The target is the TPD1 protein from Petrosaviidae, possibly a single domain of it.

Target sequence: MSLKVEERMGEEGLCSKEDILLYQGETAPLPNGIPTYTVQILNTCAGSCAVGVIHVRCGWFSSARLINPRVFRRLSFDDCLVNDGAAIAPGDSVSFQYANSFPYPLSVASGAC

Starting minibinder sequence: SKEEKELEEKFLSIMKEQAKKYGGELTEEIIRKIVREYFKKYKEFFEELLEKAKNGEINLEKQLTFVALEAIQYALYELEEENQ

The two are predicted to dock like this:
Amino acid sequence: MSLKVEERMGEEGLCSKEDILLYQGETAPLPNGIPTYTVQILNTCAGSCAVGVIHVRCGWFSSARLINPRVFRRLSFDDCLVNDGAAIAPGDSVSFQYANSFPYPLSVASGAC
Amino acid sequence: SKEEKELEEKFLSIMKEQAKKYGGELTEEIIRKIVREYFKKYKEFFEELLEKAKNGEINLEKQLTFVALEAIQYALYELEEENQ
């Protein structure tokens, strides 16, 4: 049985971008004192949709610490790409750390099955 | 604009300084190319950065230094990928 929700994306309407959760928390600063933040992006979809092409609103995002560009990178102002556009399966997540003097208010903008 | 040109020159200066410390074999010619590419690709990003600095919301030199470290580390990362 599938439960249909009208505004959900993905298989049979069970998933939406609201099922892609983004968490961040402050972690130990770099040796030079620059704060770091660990970000986790999790697919909590109850259905079978592997959500890809995930974009994040990221403002003027930059990081003094290298982030694997296949995991997270800036495409343009306020537009960052997750997992190089590759899908994240239900129950899976990706994570990375960035370094800056403040945390960015990151939010999921879009995704597709 | 005159402000955008001044910002690019400031970023170039910071890039050169950071490349001396962290840039490995990145030459000044490569640094200048990276700066031009960054300003072409990320025009709106730099405009927002400047606006935030004018409003006192960020320290321009500190944030440009972080952007420079980003650019240098990606350039070195790409060289490592090509050599593998």

All structures and binding outcomes described here are computed predictions, not experimental measurements.

## Mutant 1: E44I + K52M

In binder helix 3, Glu44 rests against target Phe77 and Lys52 against target Trp60. The mutant ranks far lower than the starting design, which remains the current lead. No reliable binding pose emerges, so contacts cannot explain the drop or assign it to either replacement.

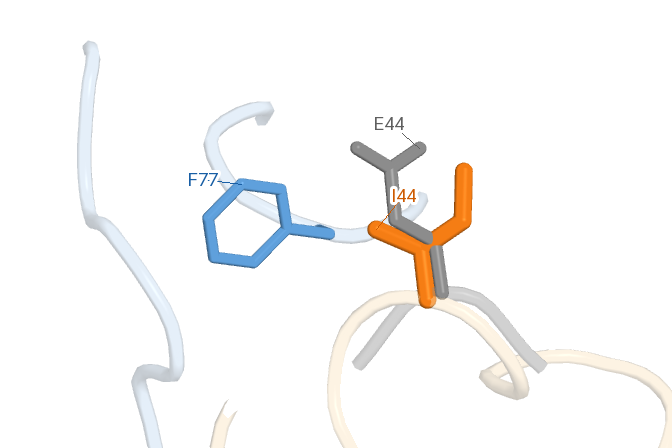
E44I beside target Phe77, overlaid on the earlier pose, with the old side chain gray, the new one orange and target residues blue. Each close-up shows one of several predicted models, with close polar atoms joined by dashes; a bond that most other predictions lack is treated as absent in the text.

## Mutant 2: Y77K

Tyr77, in binder helix 4, lies against target Leu66 and Pro69 and hydrogen-bonds to target Arg70. With lysine here, the design ranks far lower. Lys77 makes no consistent contact with the target. It probably cannot cover the nonpolar loop residues as a broad ring does, and Arg70 may repel its positive charge.

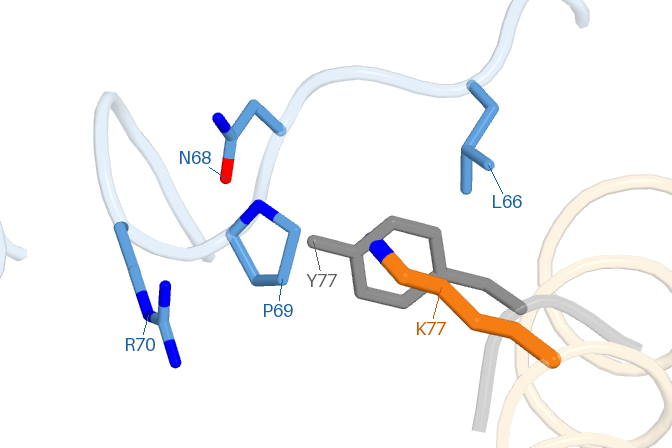
Y77K with target Leu66, Asn68, Pro69 and Arg70.

## Mutant 3: L49F + E81G

Leu49 in binder helix 3 contacts target Trp60, while Glu81 in helix 4 only grazes target Arg70. Together the replacements rank much lower than the current lead, and the binder's placement becomes uncertain. Phenylalanine may crowd Trp60, or glycine may fray the helix end, but the two effects cannot be separated.

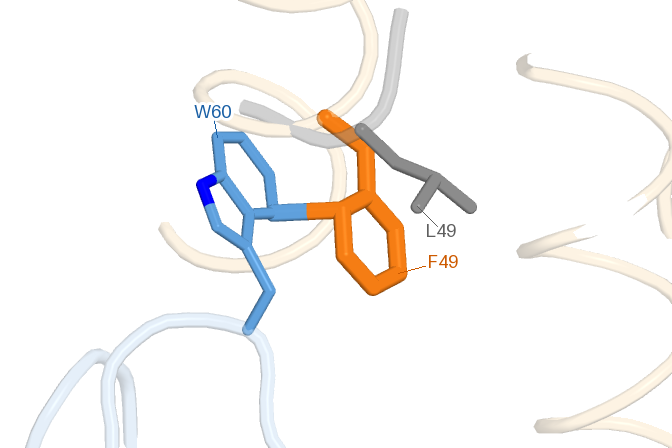
L49F next to target Trp60.

## Mutant 4: E48S + E70G

Binder Glu48, in helix 3, leans on target Phe77, and Glu70, in helix 4, forms a salt bridge with target Arg74. This mutant ranks far lower and yields no dependable complex. Glycine cannot make the salt bridge and tends to destabilize helices, while serine offers Phe77 less surface. Any of these could contribute.

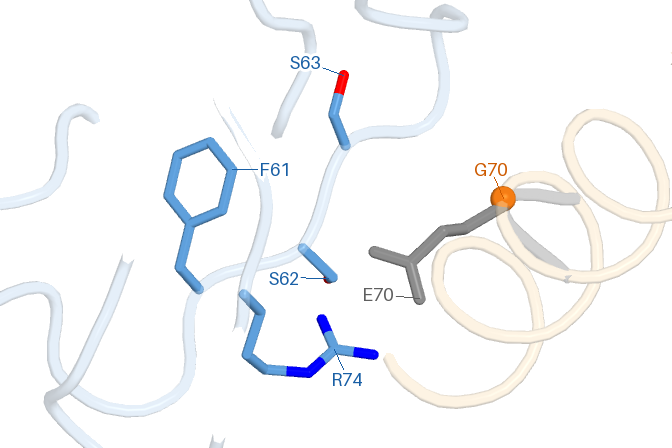
E70G overlaid on the earlier pose, with target Phe61, Ser62, Ser63 and Arg74.

## Mutant 5: F66N

Phe66 in binder helix 4 sits among the target loop residues Ile34, Ala64 and Asn100. Asparagine ranks far lower, with no well-defined bound arrangement. One plausible reason is that its strongly polar amide is costly to bury beside Ile34 and Ala64 without well-placed hydrogen-bond partners.

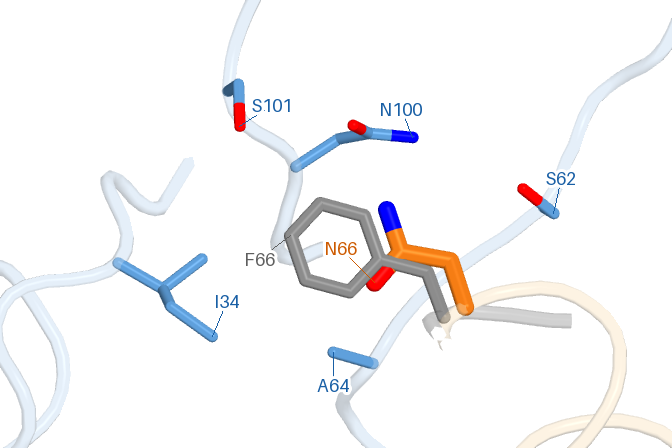
F66N among target Ile34, Ser62, Ala64, Asn100 and Ser101.

## Mutant 6: Q63E

Gln63 in binder helix 4 hydrogen-bonds to target Asn100 and Ser101 and touches target Phe102. The replacement ranks much lower than the current lead, and the prediction does not settle on a pose. Glutamate has nearly the shape of glutamine, so the likely cause is chemical: the side chain loses its hydrogen-bond donor and gains a negative charge.

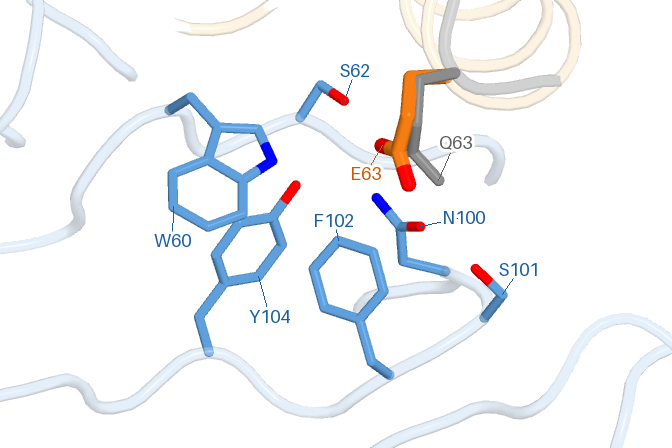
Q63E overlaid on the earlier pose, with target residues including Asn100, Ser101 and Phe102.

## Mutant 7: F66T + Y74M

Both positions are in binder helix 4. Phe66 contacts target Ile34, Ala64 and Asn100, while Tyr74 lies on target Leu66 and Pro69 and hydrogen-bonds to the backbone of target Ile67. The mutant ranks higher and becomes the current lead, carrying both replacements forward.

Thr66 sits against target Ser62, Ser63 and Ala64. Met74 keeps the Leu66 and Pro69 contacts without the hydrogen bond. Elsewhere, binder Tyr42 gains a hydrogen bond to target Arg74, and binder Glu70 meets target Ser62. Binder Glu44 and Phe45 both leave target Phe77, and Phe45 also leaves target Arg74. Threonine, with a methyl and a hydroxyl, may suit the small loop residues, and flexible methionine may fit the nonpolar patch well. Neither can be credited alone.

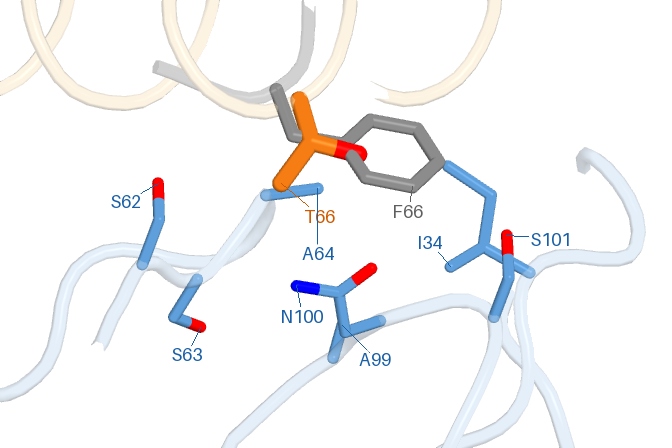
F66T with target residues including Ile34, Ser62, Ser63, Ala64 and Asn100.

## Mutant 8: Q63K + V67I

In helix 4 of the current lead, Gln63 hydrogen-bonds to target Asn100 and contacts target Phe102, and Val67 just brushes target Ser62. The pair ranks far lower, leaving no trustworthy pose to inspect. Taken with Q63E, this suggests that position 63 prefers a neutral amide to either charge, although the extra bulk of Ile67 could also be responsible.

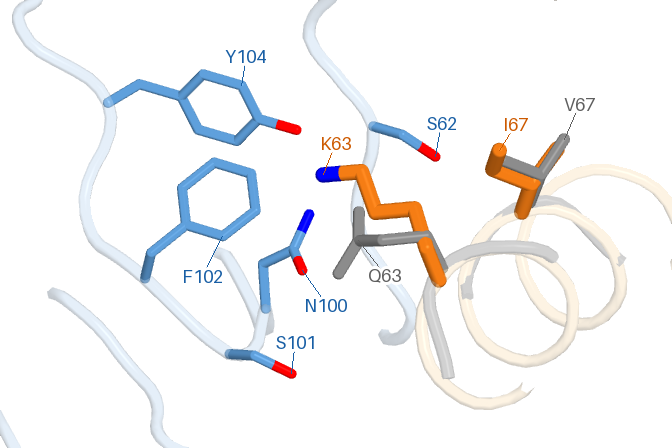
Q63K + V67I overlaid on the earlier pose, with target Ser62, Asn100, Ser101, Phe102 and Tyr104.

## Mutant 9: T66Y

Binder Thr66 touches Ser62, Ser63 and Ala64 in the target loop. With tyrosine in its place, the design ranks higher and takes over as the current lead, now holding Tyr66 and Met74.

Tyr66 reaches target Ile34, Ala64 and Asn100, as the original phenylalanine does, and adds a hydrogen bond to target Ser101. Binder Glu44 and Glu48 gain contact with target Phe77, and binder Phe45 returns to target Arg74, while binder Tyr42 loses its hydrogen bond to that arginine. The gain probably comes from a ring that fills the space between the loops and a hydroxyl that finds a polar partner, perhaps helped by the helix 3 contacts.

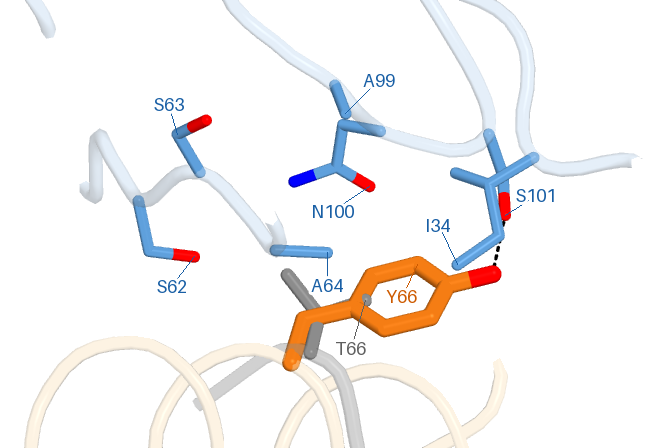
T66Y with target residues including Ile34, Ala64, Asn100 and Ser101.

## Mutant 10: E70K

Binder Glu70 touches target Ser62, hydrogen-bonds to the backbone of target Ser63 and forms the salt bridge with target Arg74. Reversing its charge ranks the design far lower, and no convincing complex is predicted. Lysine cannot accept the hydrogen bond and would put a positive charge near Arg74, which likely accounts for the loss.

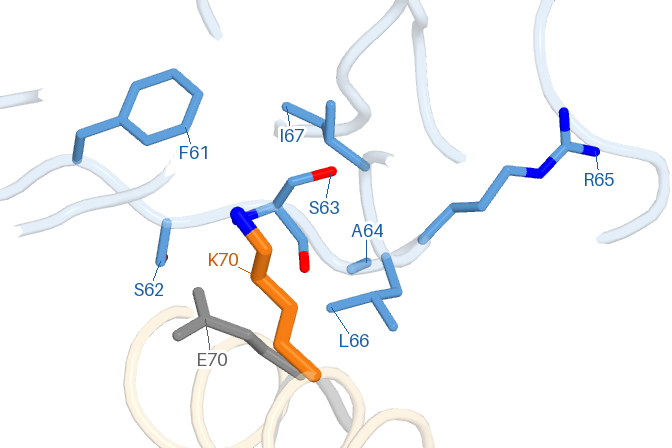
E70K overlaid on the earlier pose, with the target loop from Phe61 to Ile67.

## Mutant 11: Y42E + Y77N

Tyr42, in a binder loop, lies against the target strand residues Arg74 and Ser76. Binder Tyr77 covers target Leu66 and Pro69. Against the current lead, this mutant ranks much lower. Glu42 forms a salt bridge with Arg74, but Asn77 hardly reaches Leu66. Given the result for Y77K, losing the ring at position 77 is the likelier cause, though the effect of Glu42 alone is unknown.

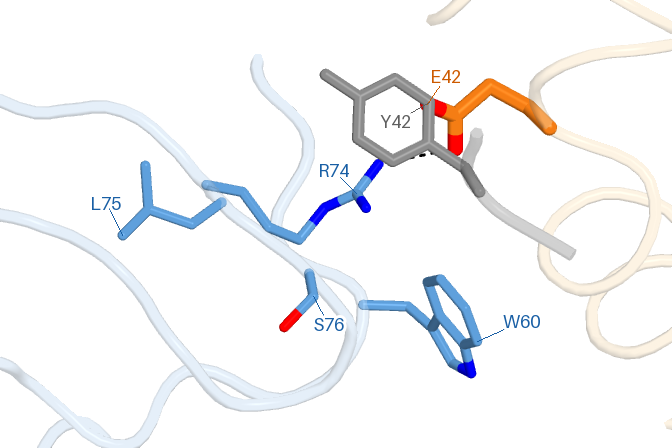
Y42E with target Trp60, Arg74, Leu75 and Ser76.

## Mutant 12: Y42F

This replacement removes only the hydroxyl from binder Tyr42, which contacts target Arg74 and Ser76. The ranking is essentially unchanged, and the current lead keeps its tyrosine. Phe42 touches the same two residues, suggesting that the ring supplies the contact and the hydroxyl adds little to predicted binding.

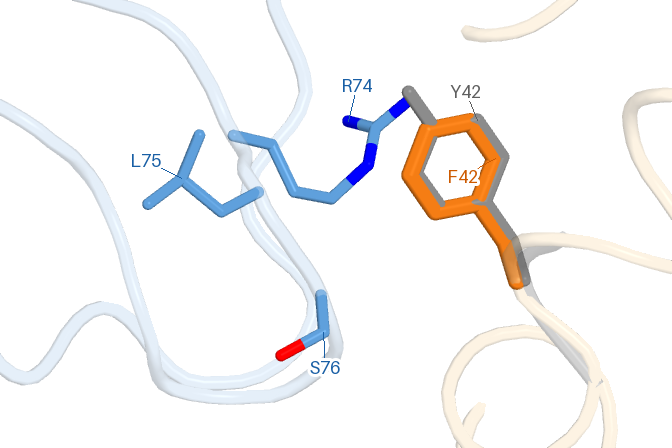
Y42F beside target Arg74, Leu75 and Ser76.

## Mutant 13: K52F

Lys52 in binder helix 3 rests on target Trp60. The phenylalanine mutant ranks far lower. Its position on the target is unresolved, so contacts give no explanation. Lysine may work by laying its flexible chain on the tryptophan while keeping a charged tip in water, a combination that neither phenylalanine nor the methionine of mutant 1 offers.

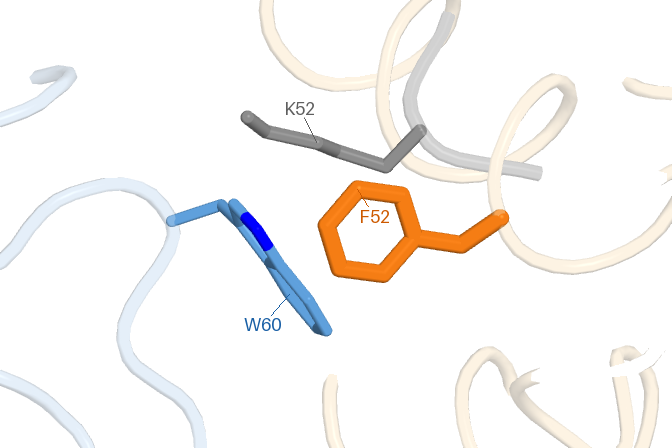
K52F next to target Trp60.

## Mutant 14: L69I + Q73I

In binder helix 4, Leu69 touches target Ala64. Binder Gln73 hydrogen-bonds to the backbone of target Ala64 and Leu66 and lies against target Arg65 and Leu66. A much lower rank follows, with no credible bound pose. An isoleucine side chain cannot make those hydrogen bonds, and two new β-branched residues may strain the helix. The share of each replacement is unknown.

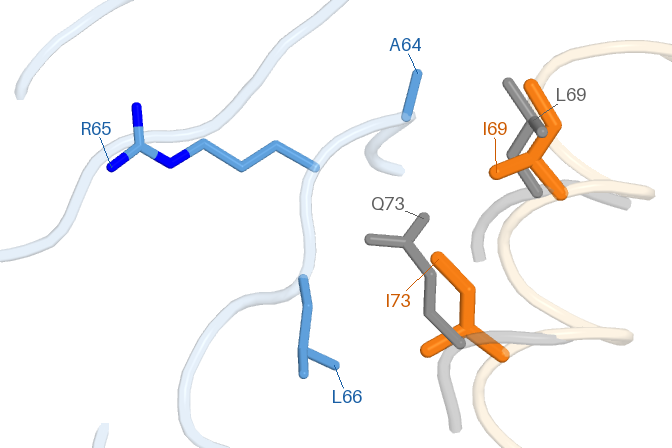
L69I + Q73I with target Ala64, Arg65 and Leu66.

## Mutant 15: Y66L + E70L

Binder Tyr66 contacts target Ile34, Ala64, Asn100 and Ser101, and binder Glu70 engages target Ser62, Ser63 and Arg74. The double leucine mutant ranks far lower and cannot be placed reliably on the target. Leucine can supply neither the hydrogen bonds nor the salt bridge of these residues, a probable cost that cannot be pinned on one position.

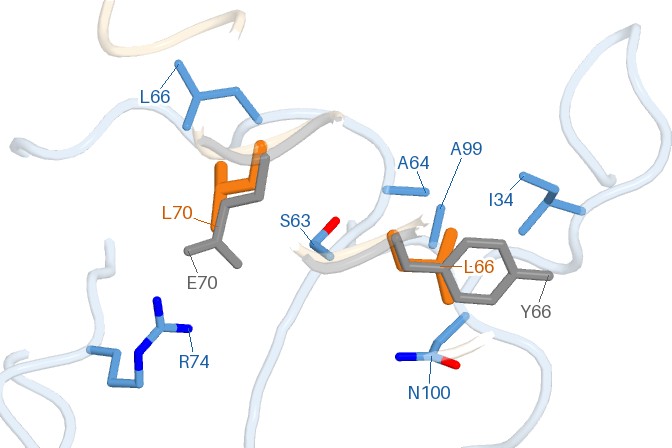
Y66L + E70L overlaid on the earlier pose, with target residues including Ile34, Ser63, Ala64, Arg74 and Asn100.

## Mutant 16: I58F + M74V

Ile58, in a binder loop, touches target Phe102, and Met74 in helix 4 lies on target Leu66 and Pro69. The combination ranks far lower than the current lead.

Both positions change partners: Phe58 meets target Trp60, and Val74 meets target Arg73. Binder Tyr66 gains contact with target Ser63, and binder Leu69 with target Leu66. Binder Glu70 moves its hydrogen bond from the backbone of target Ser63 to that of target Arg74. Binder Glu44 loses target Phe77, and binder Gln63 loses target Phe102. Such widespread changes suggest a shift into a less favorable pose, perhaps because phenylalanine is too bulky or valine too short.

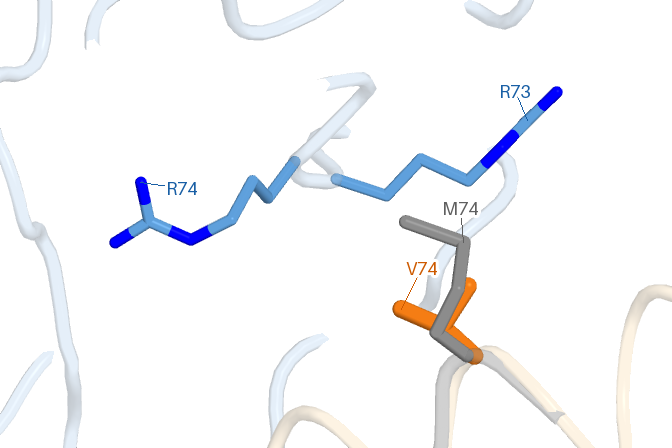
M74V with target Arg73 and Arg74, the earlier binder overlaid on the new pose.

## Best design

The best design overall is mutant 9, which differs from the start by F66Y + Y74M. It ranks far higher than the starting design, and its interface is predicted with confidence.

Final sequence: SKEEKELEEKFLSIMKEQAKKYGGELTEEIIRKIVREYFKKYKEFFEELLEKAKNGEINLEKQLTYVALEAIQMALYELEEENQ

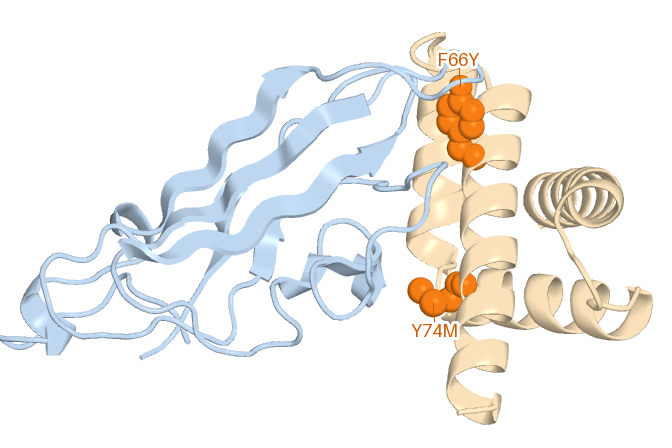
The whole final complex, with the target pale blue, the binder pale orange and the side chains of F66Y + Y74M as orange spheres.

## What the target favors

The predictions favor a binder whose helix 4 meets the target loops with both packing and well-placed polar groups. At binder position 66 they prefer tyrosine, which contacts target Ile34, Ala64 and Asn100 and hydrogen-bonds to Ser101. Phenylalanine and threonine are workable there, but asparagine fares poorly. They also favor glutamine at 63 for target Asn100, glutamate at 70 for target Arg74 and, on less direct evidence, glutamine at 73 for the target backbone. Target Leu66 and Pro69 are best covered by large side chains, here binder Met74 and Tyr77, though the benefit of methionine is never isolated. Nearby, binder Glu81 forms a salt bridge with target Arg70.

Binder helix 3 covers the target's aromatic residues, with Phe45, Leu49 and Lys52 on target Trp60, and Glu44 and Glu48 on target Phe77. In the binder loops, Ile58 meets target Phe102, and either tyrosine or phenylalanine at 42 suits target Arg74 and Ser76.

On the binder, the predictions disfavor a negative charge at 63 (and possibly a positive one), lysine at 70, loss of the ring at 77 and phenylalanine at 52. More broadly, every mutant that trades a charged or amide contact residue for a hydrophobic one ranks far lower, even where it faces an aromatic ring, although most of these carry two replacements.